Side-chain swaps in a minibinder against an alanyl-tRNA editing protein

The target is an alanyl-tRNA editing protein from Alcaligenaceae.

Target sequence: MRATVKRYYEDTDAIKCKAKIVKIHDSALELDQTIAYPEGGGQEGDQGRIHLCKNPSMTISFHDTQLSMATPVFIENYPGVKSGGIILHHISNKEQLNKFKVGDEVLIEIDIDRRKNMSLHHTAAHVVYWAVDMCRPGVVNHTIGCHIKTDSARLDFAIEDRFSQDDIQEIEKLSNQLIKAGHPIIMRLREDYYDVRYWECNGYVIPCGGTHVKNTKELSPLKLQRKNIGKGKERLIFSSRTNL

Starting binder: MTEPEQIQTDNAQVLINRFYRGSSDDEELGDRLLDAETEDEKFAVLAEAYPEYEPEIIRRALRIALAEYQARLARR

Predicted complex (target, then binder):
């Protein structure tokens, strides 16, 4: 079956990409390839603009990017991993779709500042996830929510044994020690697939196809907030900035 | 299932997932949906909260959620 070529894995710093329109959906454009990240792993999908190459002033905005028709890949404790599928760029003003046709050559441009903030906070979430696993082994297997925003991130856990204040202090300390140590982040392809990846840092591995910074030292130190969000549900909230 | 139907179903599932995420952040949103008695009332709540979604997708999400609930009740 057809699949969109996922260019965001090749160069996470890419702002623009040439592509060809494969299909025009009711409110979305499907391209043969894209640098736009489709929502996944708690990370929101990219936003941006698509320009007609023959007439660049002919521009259409997309407010979201989503993967569809993908096949689940089984990885224990990571139910959201998928392979293949098409990537839909959801159009802000669908009336403008009539300016484009199948086979048109376009230039897709993403909001790179938004993407950089998503990458920063997705990495922060993995650092905290690692620190939780060091402090409270096995808790990460009970992750029930993750949300990566431009200005913060959070992890939600289904656990009966709440995080104590000592737990929070230790998780925060471990997270900030990993940041200060400055470990490289490696996104490694699973050998059986062209689009299933692992996040590797300091010997720790998380199945993840999202976008990340290249080194933990790029994060500013984290401060964790704990919030109980209902019976047996614990939330950790944190934010970071680019460390200059 | 046809390609358009699969795409609509995938998009409706995205909305369902976003609602679960959003209602854990905003208790008032969850309460408003529970207080809504009819599909049209529930639609109005979701359409206000998620204006980026087409009405067809919102209604599909509601029907998927209802069908799953009914299937759970029917299991023996």
């Amino acid at each position: 079956m057809r699949a969109t070529v996922k260019r965001y894995y090749e160069d996470t710093d890419a702002i623009k990409c040439k592509a060809k329109i494969v299909k025009i959906h009711d409110s979305a454009l499907e391209l043969d390839q894209t640098i736009a990240y489709p929502e996944g792993g708690g990370q929101e999908g990219d936003q941006g603009r698509i320009h007609l190459c023959k007439n660049p002033s002919m521009t259409i905005s997309f407010h979201d990017t989503q993967l569809s028709m993908a096949t689940p890949v089984f990885i224990e404790n990571y139910p959201g991993v998928k392979s293949g599928g098409i990537i839909l760029h959801h159009i802000s003003n669908k009336e403008q779709l009539n300016k484009f046709k199948v086979g048109d050559e376009v230039l897709i441009e993403i909001d790179i500042d938004r993407r950089k903030n998503m990458s920063l906070h997705h990495t922060a979430a993995h650092v905290v996830y690692w620190a939780v696993d060091m402090c409270r082994p096995g808790v990460v297997n009970h992750t029930i929510g993750c949300h990566i925003k431009t200005d913060s991130a959070r992890l939600d856990f289904a656990i009966e044994d709440r995080f104590s204040q000592d737990d929070i202090q230790e998780i925060e300390k471990l997270s900030n020690q990993l940041i200060k140590a400055g470990h490289p982040i490696i996104m490694r392809l699973r050998e059986d697939y062209y689009d299933v990846r692992y996040w590797e840092c300091n010997g720790y591995v998380i199945p993840c196809g999202g976008t990340h910074v290249k080194n933990t030292k790029e994060l500013s130190p984290l401060k964790l907030q704990r919030k109980n969000i209902g019976k047996g549900k614990e939330r950790l909230i944190f934010s970071s900035r680019t460390n200059l | 299932m046809t390609e358009p139907e699969q795409i609509q179903t995938d998009n409706a599932q995205v909305l369902i997932n976003r609602f679960y995420r959003g209602s854990s952040d905003d208790e008032e949103l969850g309460d408003r949906l529970l207080d809504a008695e009819t599909e049209d009332e529930k639609f109005a709540v979701l359409a206000e909260a998620y204006p980026e979604y087409e009405p067809e997708i919102i209604r599909r999400a509601l029907r998927i959620a209802l069908a799953e609930y009914q299937a759970r009740l029917a299991r023996r």

Every structure and binding effect described here is a computational prediction, not a measurement.

Note on R21N, the first trial: predicted binding goes up. Binder Arg21, in helix 1, forms a salt bridge with target Glu39 and rests against His147, while Asn21 makes a backbone-to-backbone hydrogen bond with target Cys146. The binder shifts, and the backbones of its loop residues Gly22 and Ser23 bond to target Arg154 and His147. This new seating probably outweighs the side-chain hydrogen bonds that binder Ser24 loses. The swap is kept.

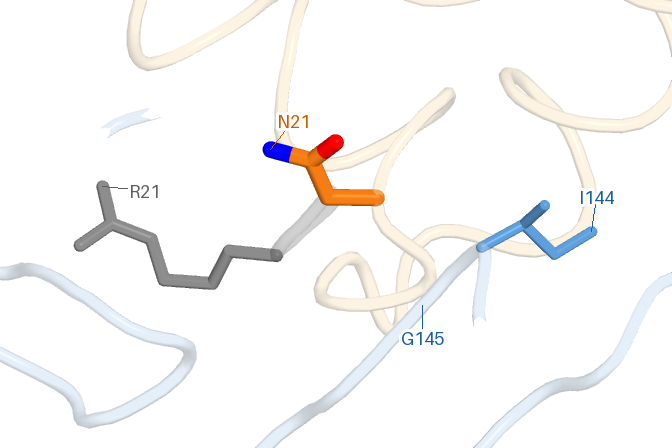
R21N near target Ile144 and Gly145, with the old binder laid onto the new pose, the old side chain gray, the new one orange and target residues blue. Here and below, any dashes link polar atoms that lie close in one sampled model; some don't hold up in repeat predictions, and the text doesn't count them.

For the I7S+R18Q+N21Q+R75L variant, computed affinity declines sharply. No reliable complex emerges, so only the old contacts are known: binder Ile7 lies against target Met69, binder Arg18 pairs with target Glu39 and Asp64, binder Asn21 bonds to target Cys146, and binder Arg75 leans on target Asn77. Losing hydrophobic bulk or charge could each hurt, but no single swap can be blamed. The set is dropped.

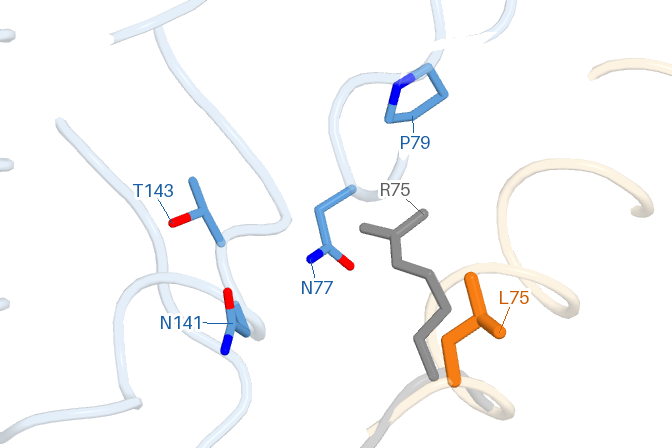
R75L near target Asn77, Pro79, Asn141 and Thr143, with the variant laid onto the earlier pose.

I64A is predicted to be about binding-neutral. Neither isoleucine nor alanine at this helix 4 position holds a contact with the target. A salt bridge appears between binder Glu68 and target Lys82 without evident benefit, and Ile64 stays.

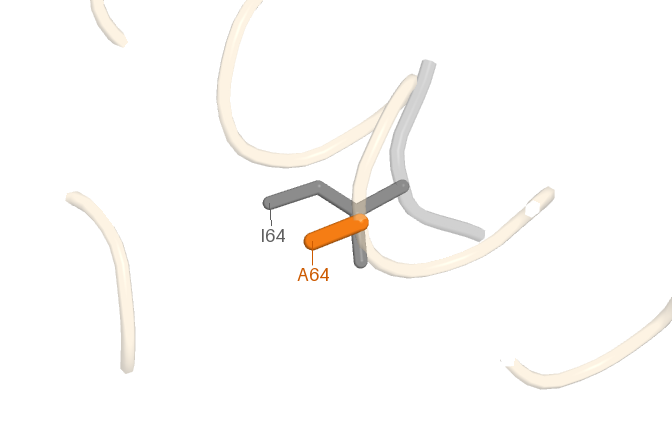
I64A, with no target residue close enough to draw.

L34D in the binder is expected to raise affinity for the target. Leu34, in helix 2, has no lasting target contact, whereas Asp34 just reaches target Lys231. Attraction between opposite charges may help, as may a new hydrogen bond from binder Arg75 to the backbone of target Thr143. The best design so far now carries R21N+L34D.

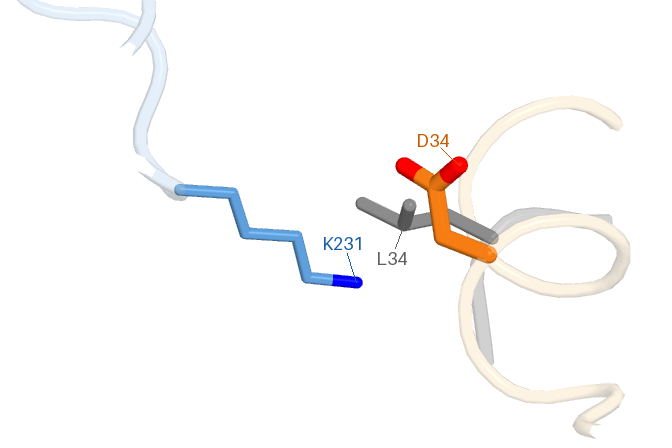
L34D beside target Lys231.

V14R+R18G+G22W+R75T: modelled binding deteriorates greatly versus the best design so far. Binder Arg14 adds hydrogen bonds to target Gln66 and Leu67, and binder Thr75 still reaches target Asn77. However, binder Gly18 cannot replace the salt bridges to target Glu39 and Asp64, and binder Trp22, Ser24 and Asp25 all let go of target Arg154. These losses plausibly dominate, although the swaps are not tested apart. None is kept.

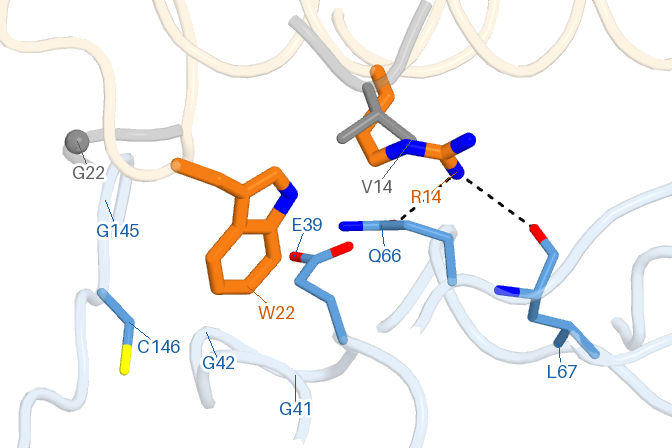
G22W and V14R, with target residues including Glu39, Gln66, Leu67 and Cys146.

Note on V14T: predicted binding goes down steeply. Binder Val14 sits against target Gln66, and the similarly sized threonine keeps that contact and adds a hydrogen bond. But the binder shifts, and its Asn21, Gly22 and Ser23 lose their backbone bonds to target Cys146, Arg154 and His147. In this sequence, the new contacts seem a poor trade for that network, and the swap is not taken.

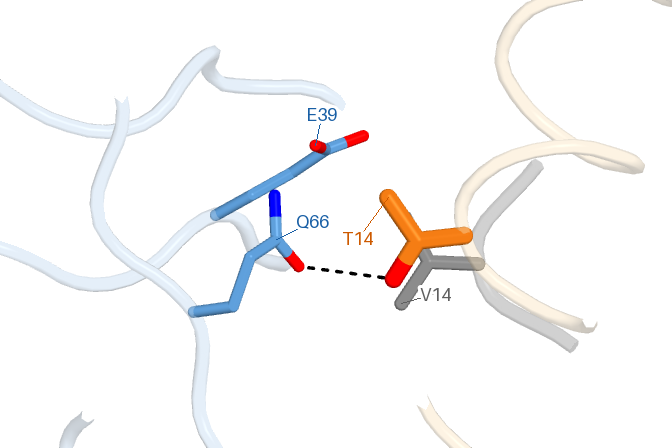
V14T beside target Glu39 and Gln66.

For the D10S+D34S+R75H+R76H variant, predicted affinity declines. Binder Ser10 holds target Ser68 as aspartate does, but lacks the bond to the target's Met69 backbone. Binder Ser34 gives up the charge near target Lys231. Binder His75 trades hydrogen bonds to target Asn77 and Thr143 for contact with His142, which binder His76 only grazes. Several lost polar contacts may add up, and the set is discarded.

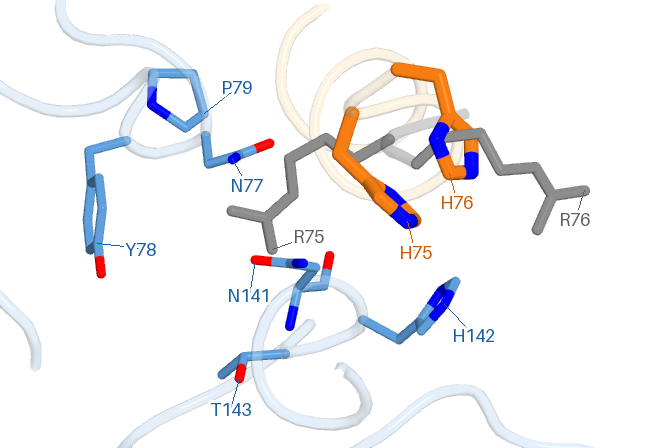
R75H and R76H, with target residues including Asn77, His142 and Thr143.

S24D is a large predicted loss for binding. Binder Ser24 bonds through its backbone to target Arg154, while Asp24 forms a salt bridge with target Arg235. The binder moves, breaking the bond from its Asn21 to target Cys146 and the salt bridge from its Asp25 to target Arg154. An extra acid looks suited to this basic patch, but it appears to pull the loop out of place. Ser24 stays.

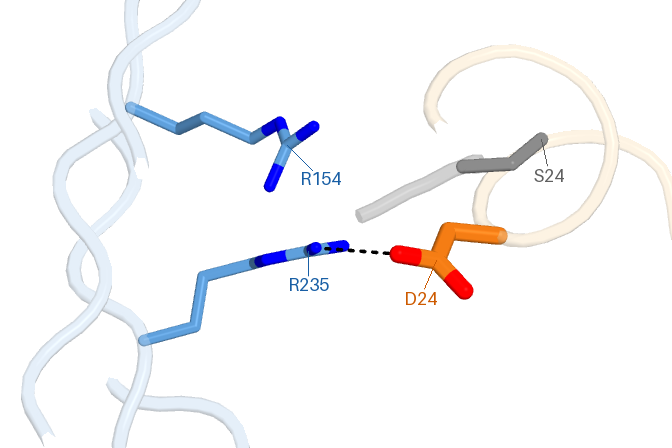
S24D near target Arg154 and Arg235, with the old binder laid onto the new pose.

R76K in the binder is expected to leave affinity roughly intact. The terminal arginine only brushes target Asn141 and His142, and lysine likewise brushes His142. One long cation probably serves as well as another here, even though binder Arg72 slips off target Pro79. The swap is not adopted.

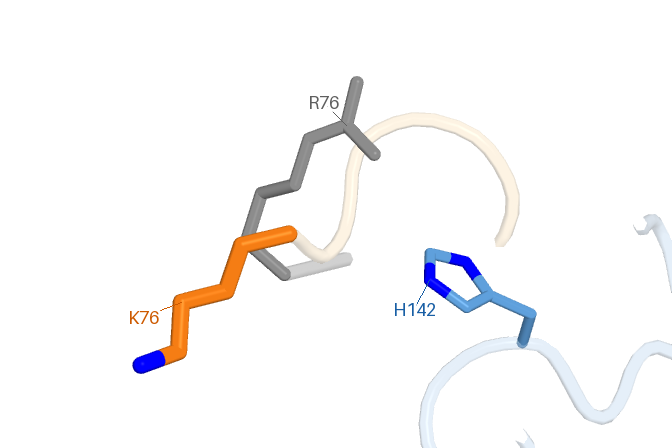
R76K beside target His142.

E3Y: computed binding deteriorates severely versus the best design so far. Binder Glu3 forms salt bridges with target Arg2 and Lys23 and lies against Met69. With tyrosine, the binder cannot be placed with confidence. A bulky neutral ring cannot replace those charge pairs, which suggests that they anchor the start of helix 1. Glu3 stays.

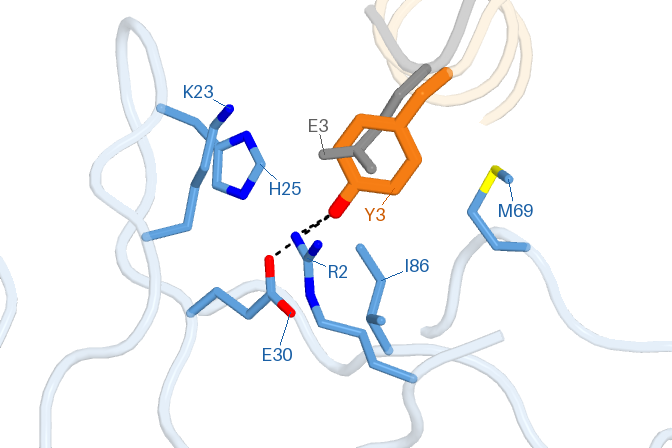
E3Y, with target residues including Arg2, Lys23 and Met69.

Note on D10E+N11V+E27D+D34F: predicted binding goes far down, with no dependable placement of the binder. Beforehand, binder Asp10 bonds to target Ser68 and Met69, binder Asn11 skims target Leu88 and His90, binder Asp34 lies near target Lys231, and binder Glu27 has no steady partner. Lengthening Asp10 or putting an oily ring beside the lysine might be responsible, but this trial cannot say. The set is dropped.

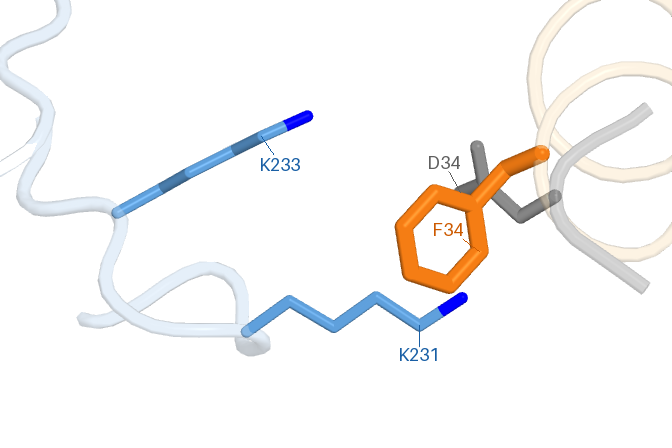
D34F near target Lys231 and Lys233, with the variant laid onto the earlier pose.

For the R72E variant, modelled affinity declines heavily. Binder Arg72, in helix 4, rests on target Pro79, while glutamate finds no stable contact. Binder Tyr69 also loses its hydrogen bond to target Lys233, and binder Arg75 comes off target Asn77. The shorter, oppositely charged side chain seems to loosen this whole stretch of helix, so Arg72 stays.

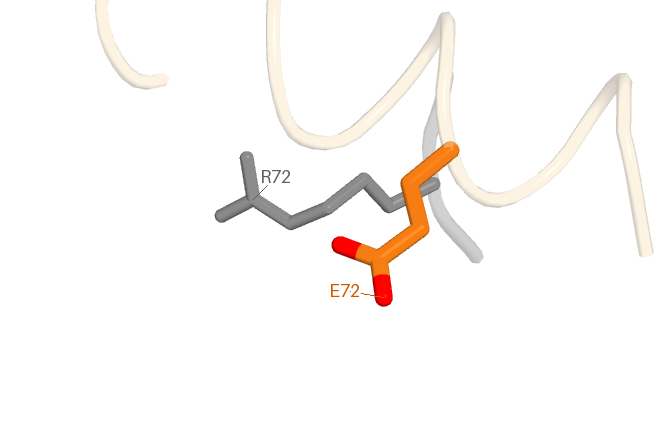
R72E, with the old binder laid onto the new pose and no target residue close enough to draw.

V14T+F19H+N21R+R76M is a predicted gain for binding. Binder Met76 settles against target His142 and Ile144, as suits a flexible hydrophobic side chain, where arginine makes only glancing contact. Binder Arg72 gains a bond to the target's Ile144 backbone, while binder Arg75 releases target Asn77 and Thr143. Binder His19, like phenylalanine, has no steady target contact.

The binder's restored Arg21 keeps the backbone bond to target Cys146, so that bond does not require asparagine. Binder Thr14, very costly alone, now only grazes target Glu39 and Gln66, and the loop keeps its hold. A swap's effect evidently depends on its company. Met76 is a tempting explanation for the gain, but no variant isolates it. All four swaps are carried forward.

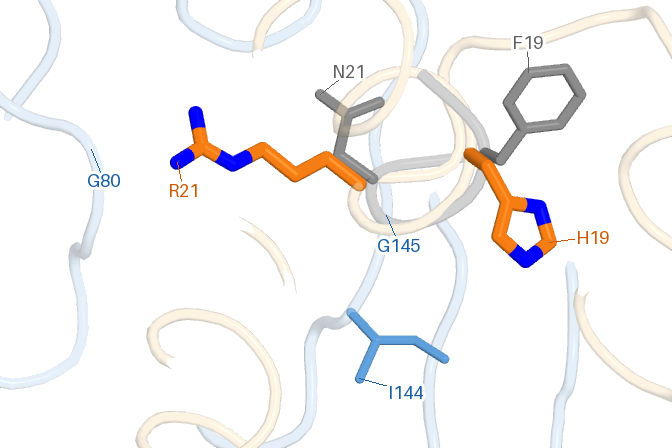
N21R and F19H, with target Gly80, Ile144 and Gly145.

E3D+D10S+S23Q+D25E in the binder is expected to lower affinity greatly. Binder Asp3 and Glu25 preserve the salt bridges at their positions, and binder Gln23 bonds to target Cys146 in place of His147. Binder Ser10, though, loses the hydrogen bonds to target Ser68 and Met69, and binder Met76 leaves target Ile144. With so much retained, the contacts only partly explain the size of the drop. None is kept.

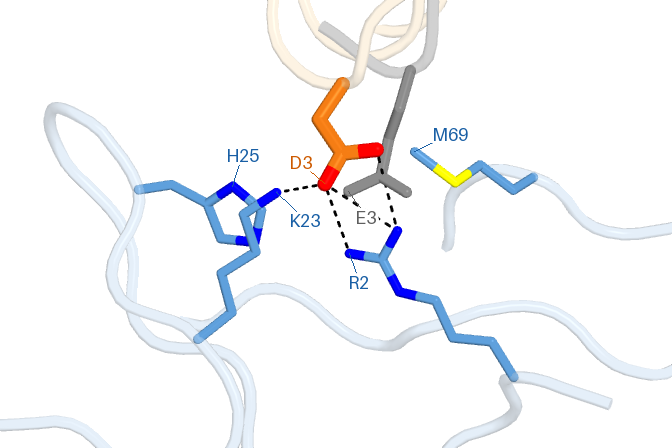
E3D among target Arg2, Lys23, His25 and Met69.

I7Y+R18I+R21M+M76Y: predicted binding deteriorates drastically versus the best design so far, and no trustworthy complex results. Aromatic rings replace binder Ile7, which fits against target Met69 and Leu88, and binder Met76, which covers target His142 and Ile144. Both helix 1 arginines also go, including the one paired with target Glu39 and Asp64. Crowding and lost charge are both plausible causes, and the set is rejected.

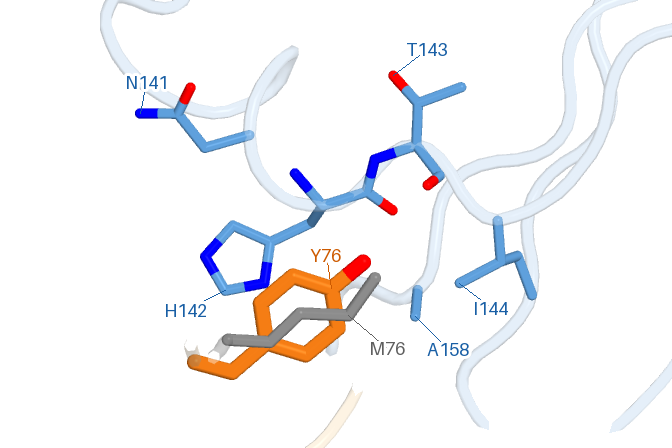
M76Y near target residues including His142, Ile144 and Ala158, with the variant laid onto the earlier pose.

Note on R18A: computed binding goes down. Binder Arg18 bridges target Glu39 and Asp64, and alanine reaches neither. This single swap supports a role for those salt bridges, though its cost is smaller than that of the combined swaps that replace Arg18. The arginine stays.

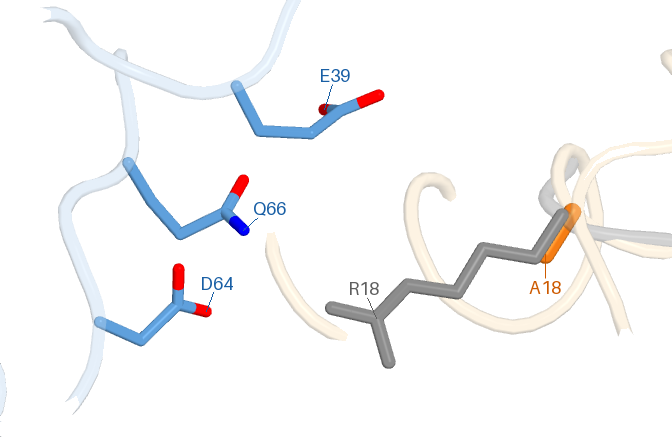
R18A near target Glu39, Asp64 and Gln66.

The best design overall is V14T+F19H+L34D+R76M relative to the start, with position 21 back to arginine. It is predicted to bind far better than the starting binder, and its interface is modelled with confidence.

Final binder: MTEPEQIQTDNAQTLINRHYRGSSDDEELGDRLDDAETEDEKFAVLAEAYPEYEPEIIRRALRIALAEYQARLARM

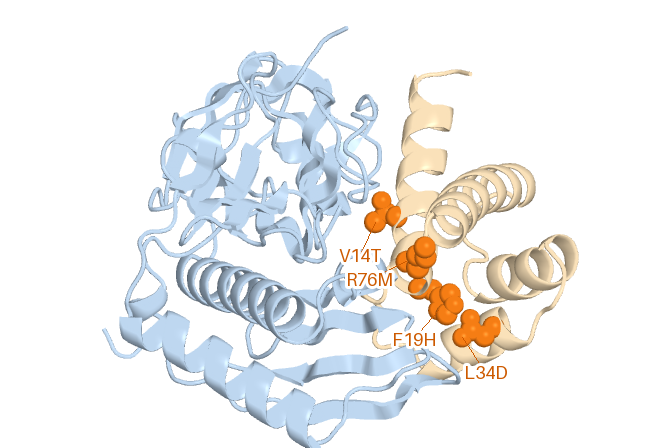
The whole final complex, with the target pale blue, the binder pale orange and side chains that differ from the start as orange spheres.

Along binder helix 1, the predictions favor an acid at position 3 for target Arg2 and Lys23, an aliphatic side chain at 7 for target Met69 and Leu88, aspartate at 10 for target Ser68 and the Met69 backbone, and arginine at 18 for target Glu39 and Asp64. Binder residues 21 to 24 hold target Cys146, His147 and Arg154 mainly through their backbone, with binder Asp25 pairing with target Lys149 and Arg154. Farther along, they favor aspartate at 34 near target Lys231, arginine at 72 on target Pro79 and, less certainly, methionine at 76 on target His142 and Ile144.

The predictions disfavor removing or reversing the binder's charges at 3, 18 and 72, and adding an acid at 24. They also argue against accepting a new hydrogen bond or salt bridge at the expense of the loop's backbone contacts.